A tyrosine on one strand of the target offers a binder both an aromatic face and a hydroxyl, beside loops dotted with acidic residues and glycines. The target is a DUF2513 domain-containing protein from Hyphomicrobiales, possibly a single domain of it, and the binder is a 75-residue helical miniprotein.

Target sequence: MKRDMDLVRKILIAIENSVDDEPGTIDLPHDDYNDVTVFQHVRLMHEGNLIHAVEGRGFDKSAPWYPHSLTWHGHDFLDAVRDDAIWARVRMREKESGYTLPLEGLYQLAIFELNNKLGLIGG

Starting binder: SEEEREIDRLLAEARDRPDYFSMRDTLNRYRKKVRKAKTGGEAARRAADDFFEENAVSPVLRRLMLLARADIEAQ

In silico complex, binder last:
């Protein structure tokens, strides 16, 4: 399964918007993505230290994964990419490069785009 | 409400079950569908009913879902 960074961003937003830090209480984007894809992304994000999550009791094929909070690094990443216009620019620049950027690369691009939008770097 | 208190009690009793987190997740997903069905048309009501039939897989989860439906419909 390839990582879908748009889904990753949506999961981070959902966790931040939640008032509870309890597994099973966060409104994950099951309407837009199949359940297996959502749970596998939660697992990967936990392994990548973006979020705190727990594995649930598995059914056939895959175990469910339930997030409950963002890590410090998850907060930093989300702060850089939360804005829709910034994220669209980041994804466009990634596509134009012909490369798949690691998380840190996406983060640095988002910081650059934010600074450029605010007029903090000259052109 | 009386339904919310009973839900809280049943969840507290179920806390040590190996499927506890999936029970909470399923209950919250059902609540969302019931809320949509309250203001939606026949398709939203059917979606809530289909979700219930597919996911009410244990007696305690079924009771939680029935309590949640009753609570939301009374509001």
């Amino acid at each position: 399964m390839k990582r879908d960074m748009d889904l990753v961003r949506k999961i981070l937003i959902a966790i931040e918007n939640s008032v509870d830090d309890e597994p099973g209480t966060i409104d994950l984007p099951h309407d837009d993505y199949n359940d297996v894809t959502v749970f596998q992304h939660v697992r990967l994000m936990h392994e990548g230290n973006l979020i705190h999550a727990v594995e649930g009791r598995g059914f056939d094929k895959s175990a469910p994964w339930y997030p409950h909070s963002l890590t410090w690094h998850g907060h930093d990443f989300l702060d850089a990419v939360r804005d829709d216009a910034i994220w669209a620019r980041v994804r466009m620049r990634e596509k134009e490069s012909g490369y798949t950027l690691p998380l840190e690369g996406l983060y640095q691009l988002a910081i650059f785009e934010l600074n450029n939008k605010l007029g903090l770097i000259g052109g | 409400s009386e339904e919310e208190r009973e839900i809280d009690r049943l969840l507290a009793e179920a806390r040590d079950r190996p499927d506890y987190f999936s029970m909470r997740d399923t209950l919250n997903r059902y609540r969302k569908k019931v809320r949509k069905a309250k203001t939606g048309g026949e398709a939203a009501r059917r979606a809530a009913d289909d979700f219930f039939e597919e996911n009410a897989v244990s007696p305690v989860l079924r009771r939680l879902m029935l309590l949640a439906r009753a609570d939301i419909e009374a509001q």

The binder's second helix supplies most of the starting interface, running from the target's Tyr66 toward its Asp27, Asp31 and Asp35. Every structure and every effect on binding here is computed from a prediction, not measured. Each candidate carries one or more swaps in the binder and is compared with the working design, the best so far.

What does Phe21→Trp/Arg29→Tyr/Lys32→Arg do to the second helix? It brings a large predicted loss. Originally, Phe21 rests on the target's Pro23, Val54 and Tyr66, while Arg29 and Lys32 pair with target aspartates. The candidate cannot be placed reliably, so extra bulk and the missing charge at 29 are only possible causes.

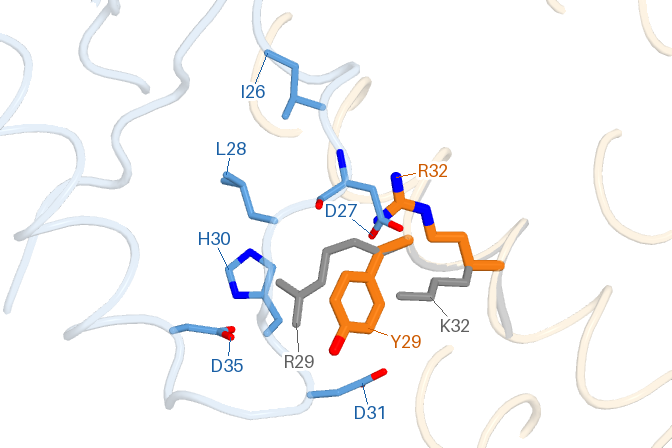
Arg29→Tyr and Lys32→Arg are overlaid on the earlier pose near target Asp27, His30, Asp31 and Asp35, with old side chains gray, new ones orange and target residues blue. Each close-up shows one of several predicted models, with close polar atoms joined by dashes; the text goes by what most predictions agree on, which may be fewer bonds.

How does Asp25→Tyr fare by itself? Computed binding goes down. Asp25, in the second helix, lies against target Gly24 and Tyr66 and makes a backbone hydrogen bond with that glycine. The tyrosine version has no dependable pose, leaving it unclear how the ring would sit in these surroundings.

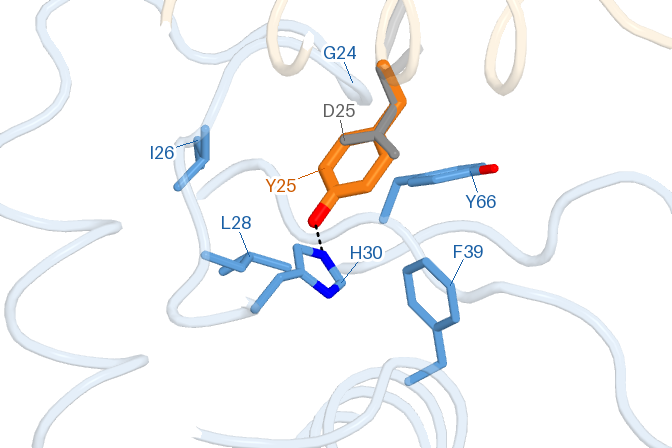
Asp25→Tyr is shown with target Gly24, Leu28, His30, Phe39 and Tyr66.

What follows from Arg15→Leu/Arg24→Met/Lys36→Gln? The set is predicted to diminish binding sharply. Arg15, in the first helix, only grazes target Glu22, but Arg24 forms a salt bridge with it, as Lys36 does with target Asp31. The new pose is uncertain, though shedding so much positive charge plausibly suits this acidic surface poorly.

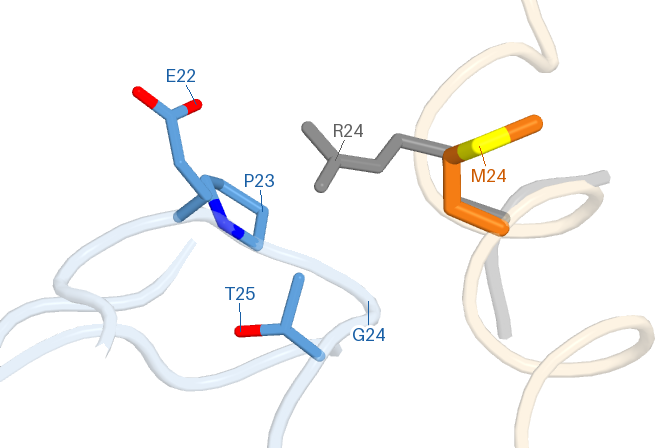
Arg24→Met is overlaid on the earlier pose beside target Glu22, Pro23 and Gly24.

What about Asp25→Glu? It is expected to hurt a great deal. Glutamate keeps the charge and reaches one carbon farther from the spot beside target Gly24 and Tyr66. That might push a carboxylate into unfavorable surroundings, but no trustworthy pose is available to check.

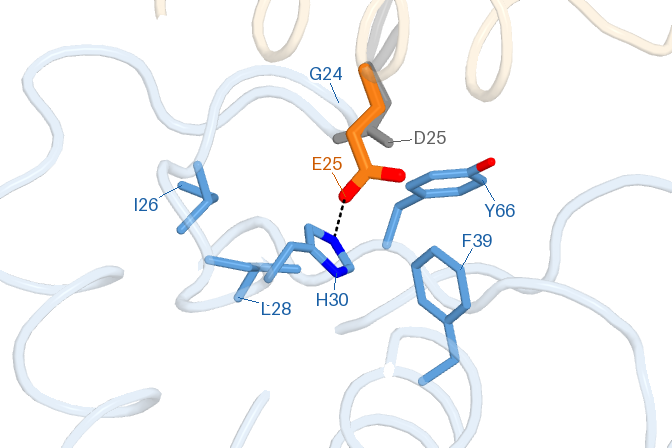
Asp25→Glu appears among target Gly24, Ile26, His30 and Tyr66.

What is the effect of Arg29→Met? The result is a predicted loss. Arg29 lies against target His30 and forms a salt bridge with target Asp35. Methionine is similarly long but neutral, which suggests that the charge matters, although the candidate's placement is unresolved.

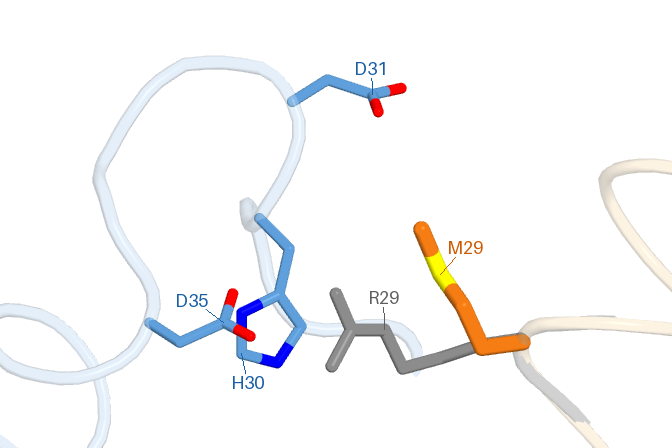
Arg29→Met is overlaid on the earlier pose near target His30, Asp31 and Asp35.

How does the binder take Ser22→Tyr/Asp25→Tyr/Glu42→Pro? Computed binding falls. Ser22 just brushes target Tyr66, and Glu42, in the third helix, has no lasting contact. With no clear pose, the added rings and the helix-straining proline cannot be judged separately, and Asp25→Tyr alone already gives a predicted loss.

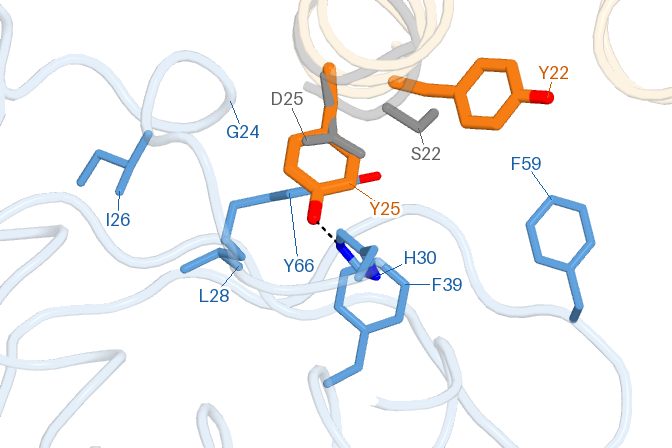
Asp25→Tyr and Ser22→Tyr are drawn with target Gly24, His30, Phe59 and Tyr66.

What does Ser22→Asp do near the start of the second helix? It is predicted to boost binding greatly. Where serine hardly reaches the target, aspartate nestles against target Gly56, Arg57 and Tyr66, hydrogen bonding to the Arg57 backbone and to Tyr66. A short carboxylate is a good acceptor and probably anchors this end of the helix. Binder Asn28 also shifts its hydrogen bond from the backbone of target Gly24 to that of Ile26. This candidate becomes the working design.

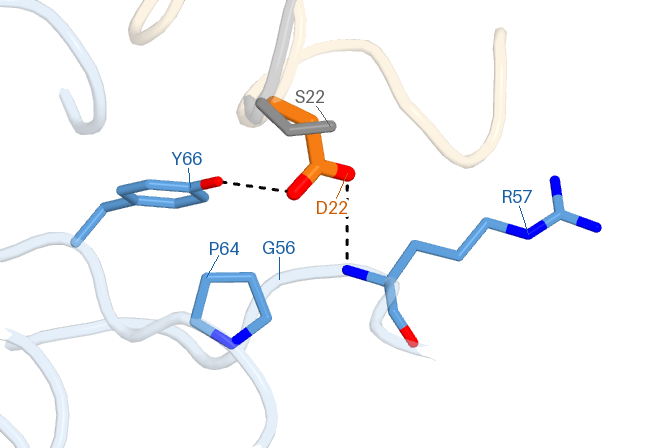
Ser22→Asp is shown beside target Gly56, Arg57, Pro64 and Tyr66.

With Asp22 in place, what comes of Phe21→Ile/Asp25→Tyr/Asn28→Arg? There is a large predicted gain, and all three swaps are carried forward. Ile21 keeps target Pro23 and Tyr66 but lets go of Val54. Position 25, lately touching only target Tyr66, now also covers Gly24, Leu28, His30 and Phe39, with hydrogen bonds to His30 and the Leu28 backbone. Arg28 trades asparagine's bond to the target Ile26 backbone for one to the Thr25 backbone and adds a salt bridge with Asp27.

Elsewhere, binder Asp19, Met23 and Leu61 settle against target Phe59, while Lys32 loses its salt bridge with target Asp31. No single swap can take the credit. Since Asp25→Tyr gives a predicted loss in the starting binder, its value appears to depend on its neighbors.

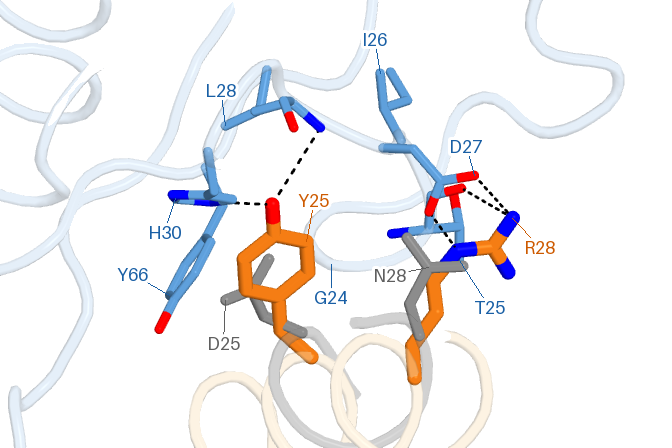
Asp25→Tyr and Asn28→Arg are drawn with target Thr25, Asp27, Leu28, His30 and Tyr66.

How does Arg24→Ile compare? Computed binding is essentially unchanged, so the working design keeps arginine. Isoleucine gives up the salt bridge with target Glu22 and a hydrogen bond to the Pro23 backbone, and only skims Gly24. Binder Met23 also leaves target Phe59. These contacts seem dispensable, perhaps because water competes for the polar ones.

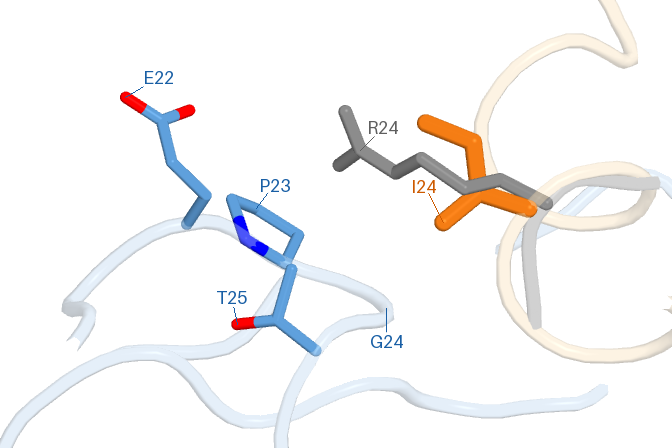
Arg24→Ile appears next to target Glu22, Pro23 and Gly24.

What happens with Tyr25→Phe? Removing the hydroxyl is expected to hurt badly. The ring still meets target His30, Phe39 and Tyr66, but the hydrogen bonds to His30 and the Leu28 backbone vanish, along with packing on Gly24 and Leu28. Binder Met23 again leaves target Phe59. The hydroxyl therefore seems to fasten the ring in place by satisfying polar groups around it.

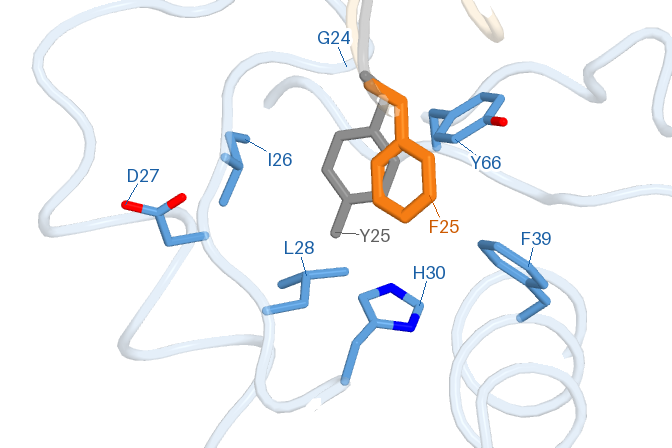
Tyr25→Phe is shown among target Gly24, Leu28, His30, Phe39 and Tyr66.

Where does Asp19→Gln/Tyr25→Ile/Thr26→Ile lead? It leads to a large predicted loss. In the working design, loop residue Asp19 rests on target Arg57 and Phe59, and Thr26 lightly brushes Phe59. No reliable pose emerges. Isoleucine lacks both the ring and the hydroxyl of Tyr25, a likely cause, though the other swaps may contribute.

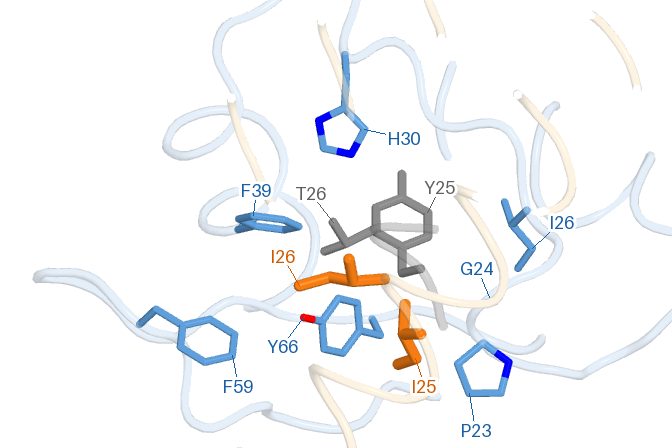
Tyr25→Ile and Thr26→Ile are drawn with target Gly24, His30, Phe39, Phe59 and Tyr66.

What does Arg24→Glu/Arg29→Met/Lys33→Glu do along the second helix? Computed binding drops steeply. Lys33 has no regular partner, but the arginines pair with target Glu22 and Asp35. The candidate's position is uncertain; replacing these positive groups with acidic or neutral ones may well make the helix repel the acidic surface.

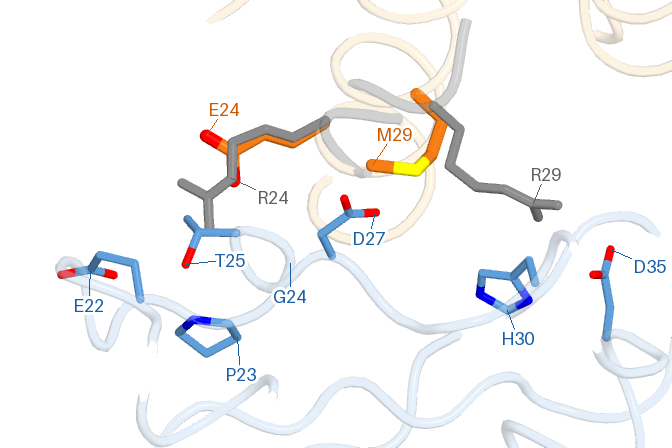
Arg24→Glu and Arg29→Met appear with target Glu22, Asp27, His30 and Asp35.

How does Thr26→Ile/Arg28→Asn/Val57→Thr turn out? It is predicted to diminish binding greatly. Asn28 bonds to the backbone of target Gly24 but loses arginine's hold on Thr25 and Asp27. Neither Ile26 nor Thr57, in a binder loop, maintains contact with target Phe59. Binder Asp19 and Asp22 leave that ring too, and Asp22 loses a hydrogen bond to the target Gly58 backbone. Either weakened region could account for the result.

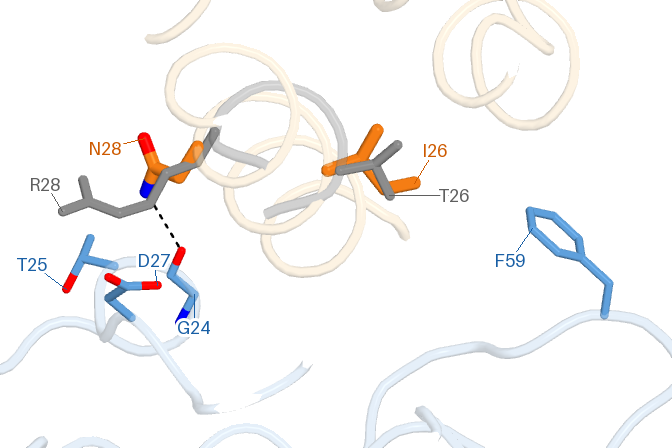
Arg28→Asn and Thr26→Ile are shown near target Gly24, Thr25, Asp27 and Phe59.

What is the outcome of Ile21→Val/Arg29→Pro/Lys36→Arg? The predicted loss is large. Val21 retains target Pro23 and Tyr66, but Pro29 abandons His30 and Asp35, and Arg36 scarcely reaches Asp31. Binder Tyr25 also loses its bond to the target Leu28 backbone. Proline, which has no backbone hydrogen to donate, may distort the helix, though its effect is not isolated.

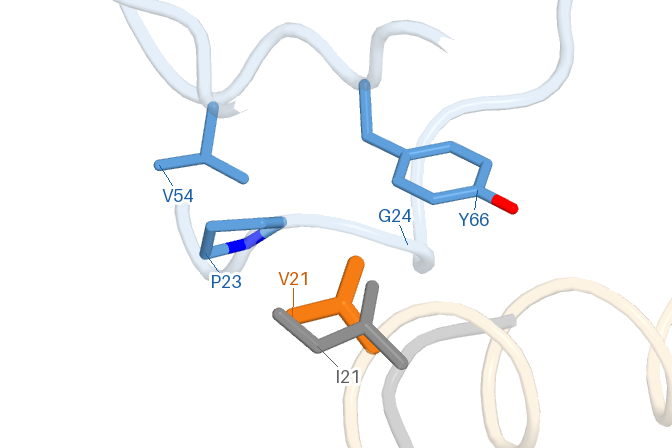
Ile21→Val is drawn beside target Pro23, Val54 and Tyr66.

What about Arg28→His/Lys33→Val/Leu61→Glu? The combination is expected to hurt. His28 hydrogen bonds to target Asp27, but the salt bridge and the contact with Thr25 are gone. Position 33 stays clear of the target. Glu61, in the fourth helix, loses leucine's contact with target Phe59, and binder Asp19 and Asp22 slip off that loop as well. A charge probably suits the aromatic patch poorly, but the swaps cannot be separated.

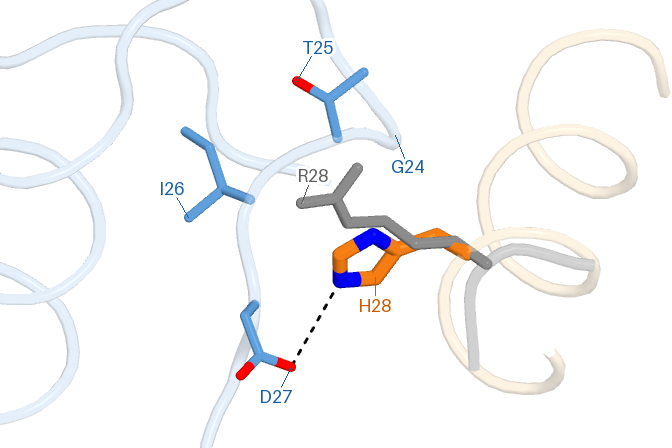
Arg28→His appears with target Thr25, Ile26 and Asp27.

How does Pro18→Asn/Arg24→Glu/Lys32→Tyr fare? Computed binding goes down sharply. Beforehand, loop residue Pro18 leans on target Arg57 and Lys32 makes only glancing contact with target Asp27. The new arrangement cannot be pinned down. Since isoleucine is tolerated at 24, repulsion from target Glu22 or a looser binder loop is a likelier cause than the missing salt bridge.

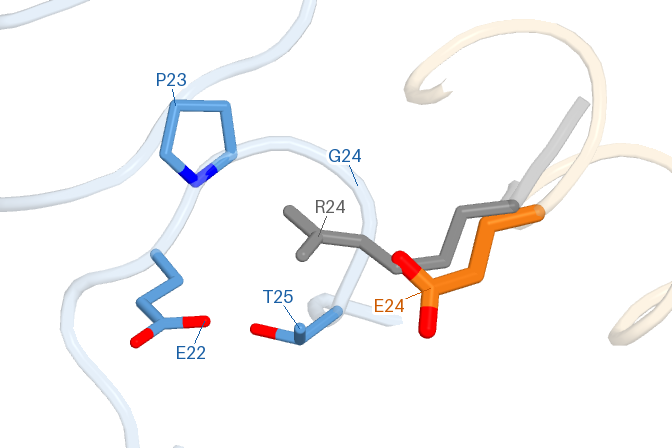
Arg24→Glu is shown next to target Glu22, Pro23 and Gly24.

What results from Arg24→Lys/Arg29→Tyr/Val57→Leu? Together they give a large predicted loss. Lys24 preserves the salt bridge with target Glu22. Tyr29 stays on target His30 but exchanges the Asp35 salt bridge for a hydrogen bond to Asp31. Leu57 comes away from target Phe59, as do binder Asp19 and Asp22, the latter also losing target Gly58. The changes at 29 and 57 look the more likely causes.

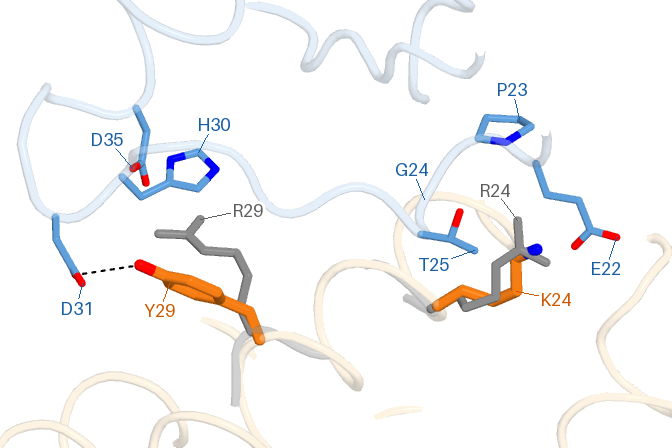
Arg24→Lys and Arg29→Tyr are drawn with target Glu22, His30, Asp31 and Asp35.

What does Ile21→Arg/Tyr25→Glu/Lys33→Arg do? It is expected to hurt severely. Lys33 has no settled contact, whereas Ile21 covers target Pro23 and Tyr66, and Tyr25 reaches Leu28, His30 and Phe39. Although the pose is too doubtful to read, burying charges on these largely nonpolar surfaces would probably be costly.

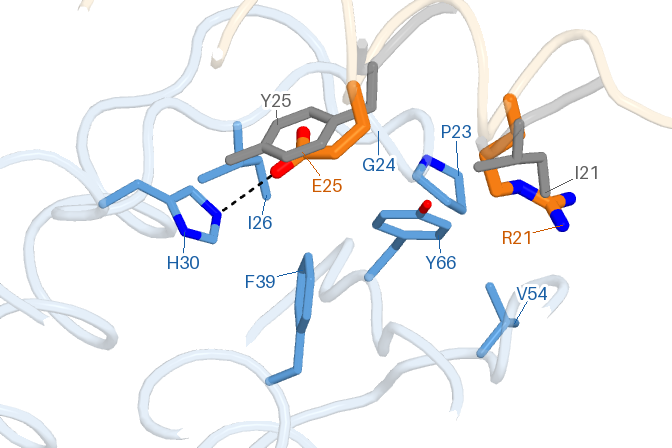
Tyr25→Glu and Ile21→Arg appear among target Pro23, His30, Phe39, Val54 and Tyr66.

The best design overall carries Phe21→Ile/Ser22→Asp/Asp25→Tyr/Asn28→Arg. It shows a large predicted gain over the start, and its interface is modelled with confidence.

Final binder: SEEEREIDRLLAEARDRPDYIDMRYTLRRYRKKVRKAKTGGEAARRAADDFFEENAVSPVLRRLMLLARADIEAQ

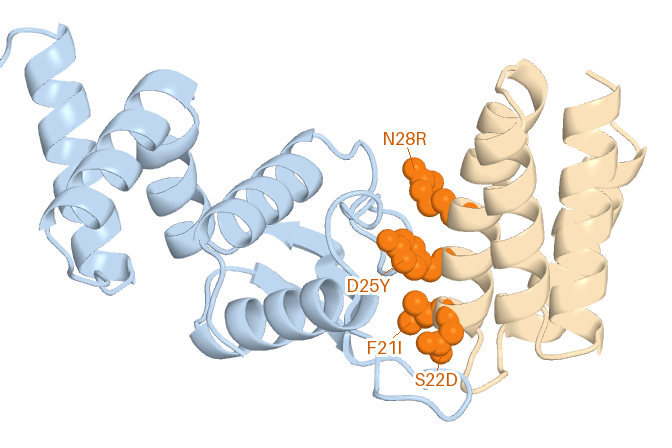
The whole final complex shows the target in pale blue and the binder in pale orange, with side chains that differ from the start as orange spheres.

For this target, the predictions favor a helix anchored by aspartate at binder position 22, bonding to target Tyr66 and the Arg57–Gly58 backbone, and by tyrosine at 25, bonding to target His30 and the Leu28 backbone. That tyrosine is favored only alongside Ile21, Asp22 and Arg28. Arginine at 29, facing target Asp35, is also supported by a single swap.

With less certainty, because the evidence comes from combined swaps, they favor a nonpolar side chain at binder position 21 against target Pro23 and Tyr66, Arg28 and Lys36 opposite target Asp27 and Asp31, and Val57 and Leu61 around target Phe59. Binder position 24 accepts either arginine or isoleucine. The predictions argue against losing the Tyr25 hydroxyl or the charge at 29 and, more tentatively, against placing acids opposite the target's acidic residues, putting charges on its nonpolar patches or introducing proline into the contact helix.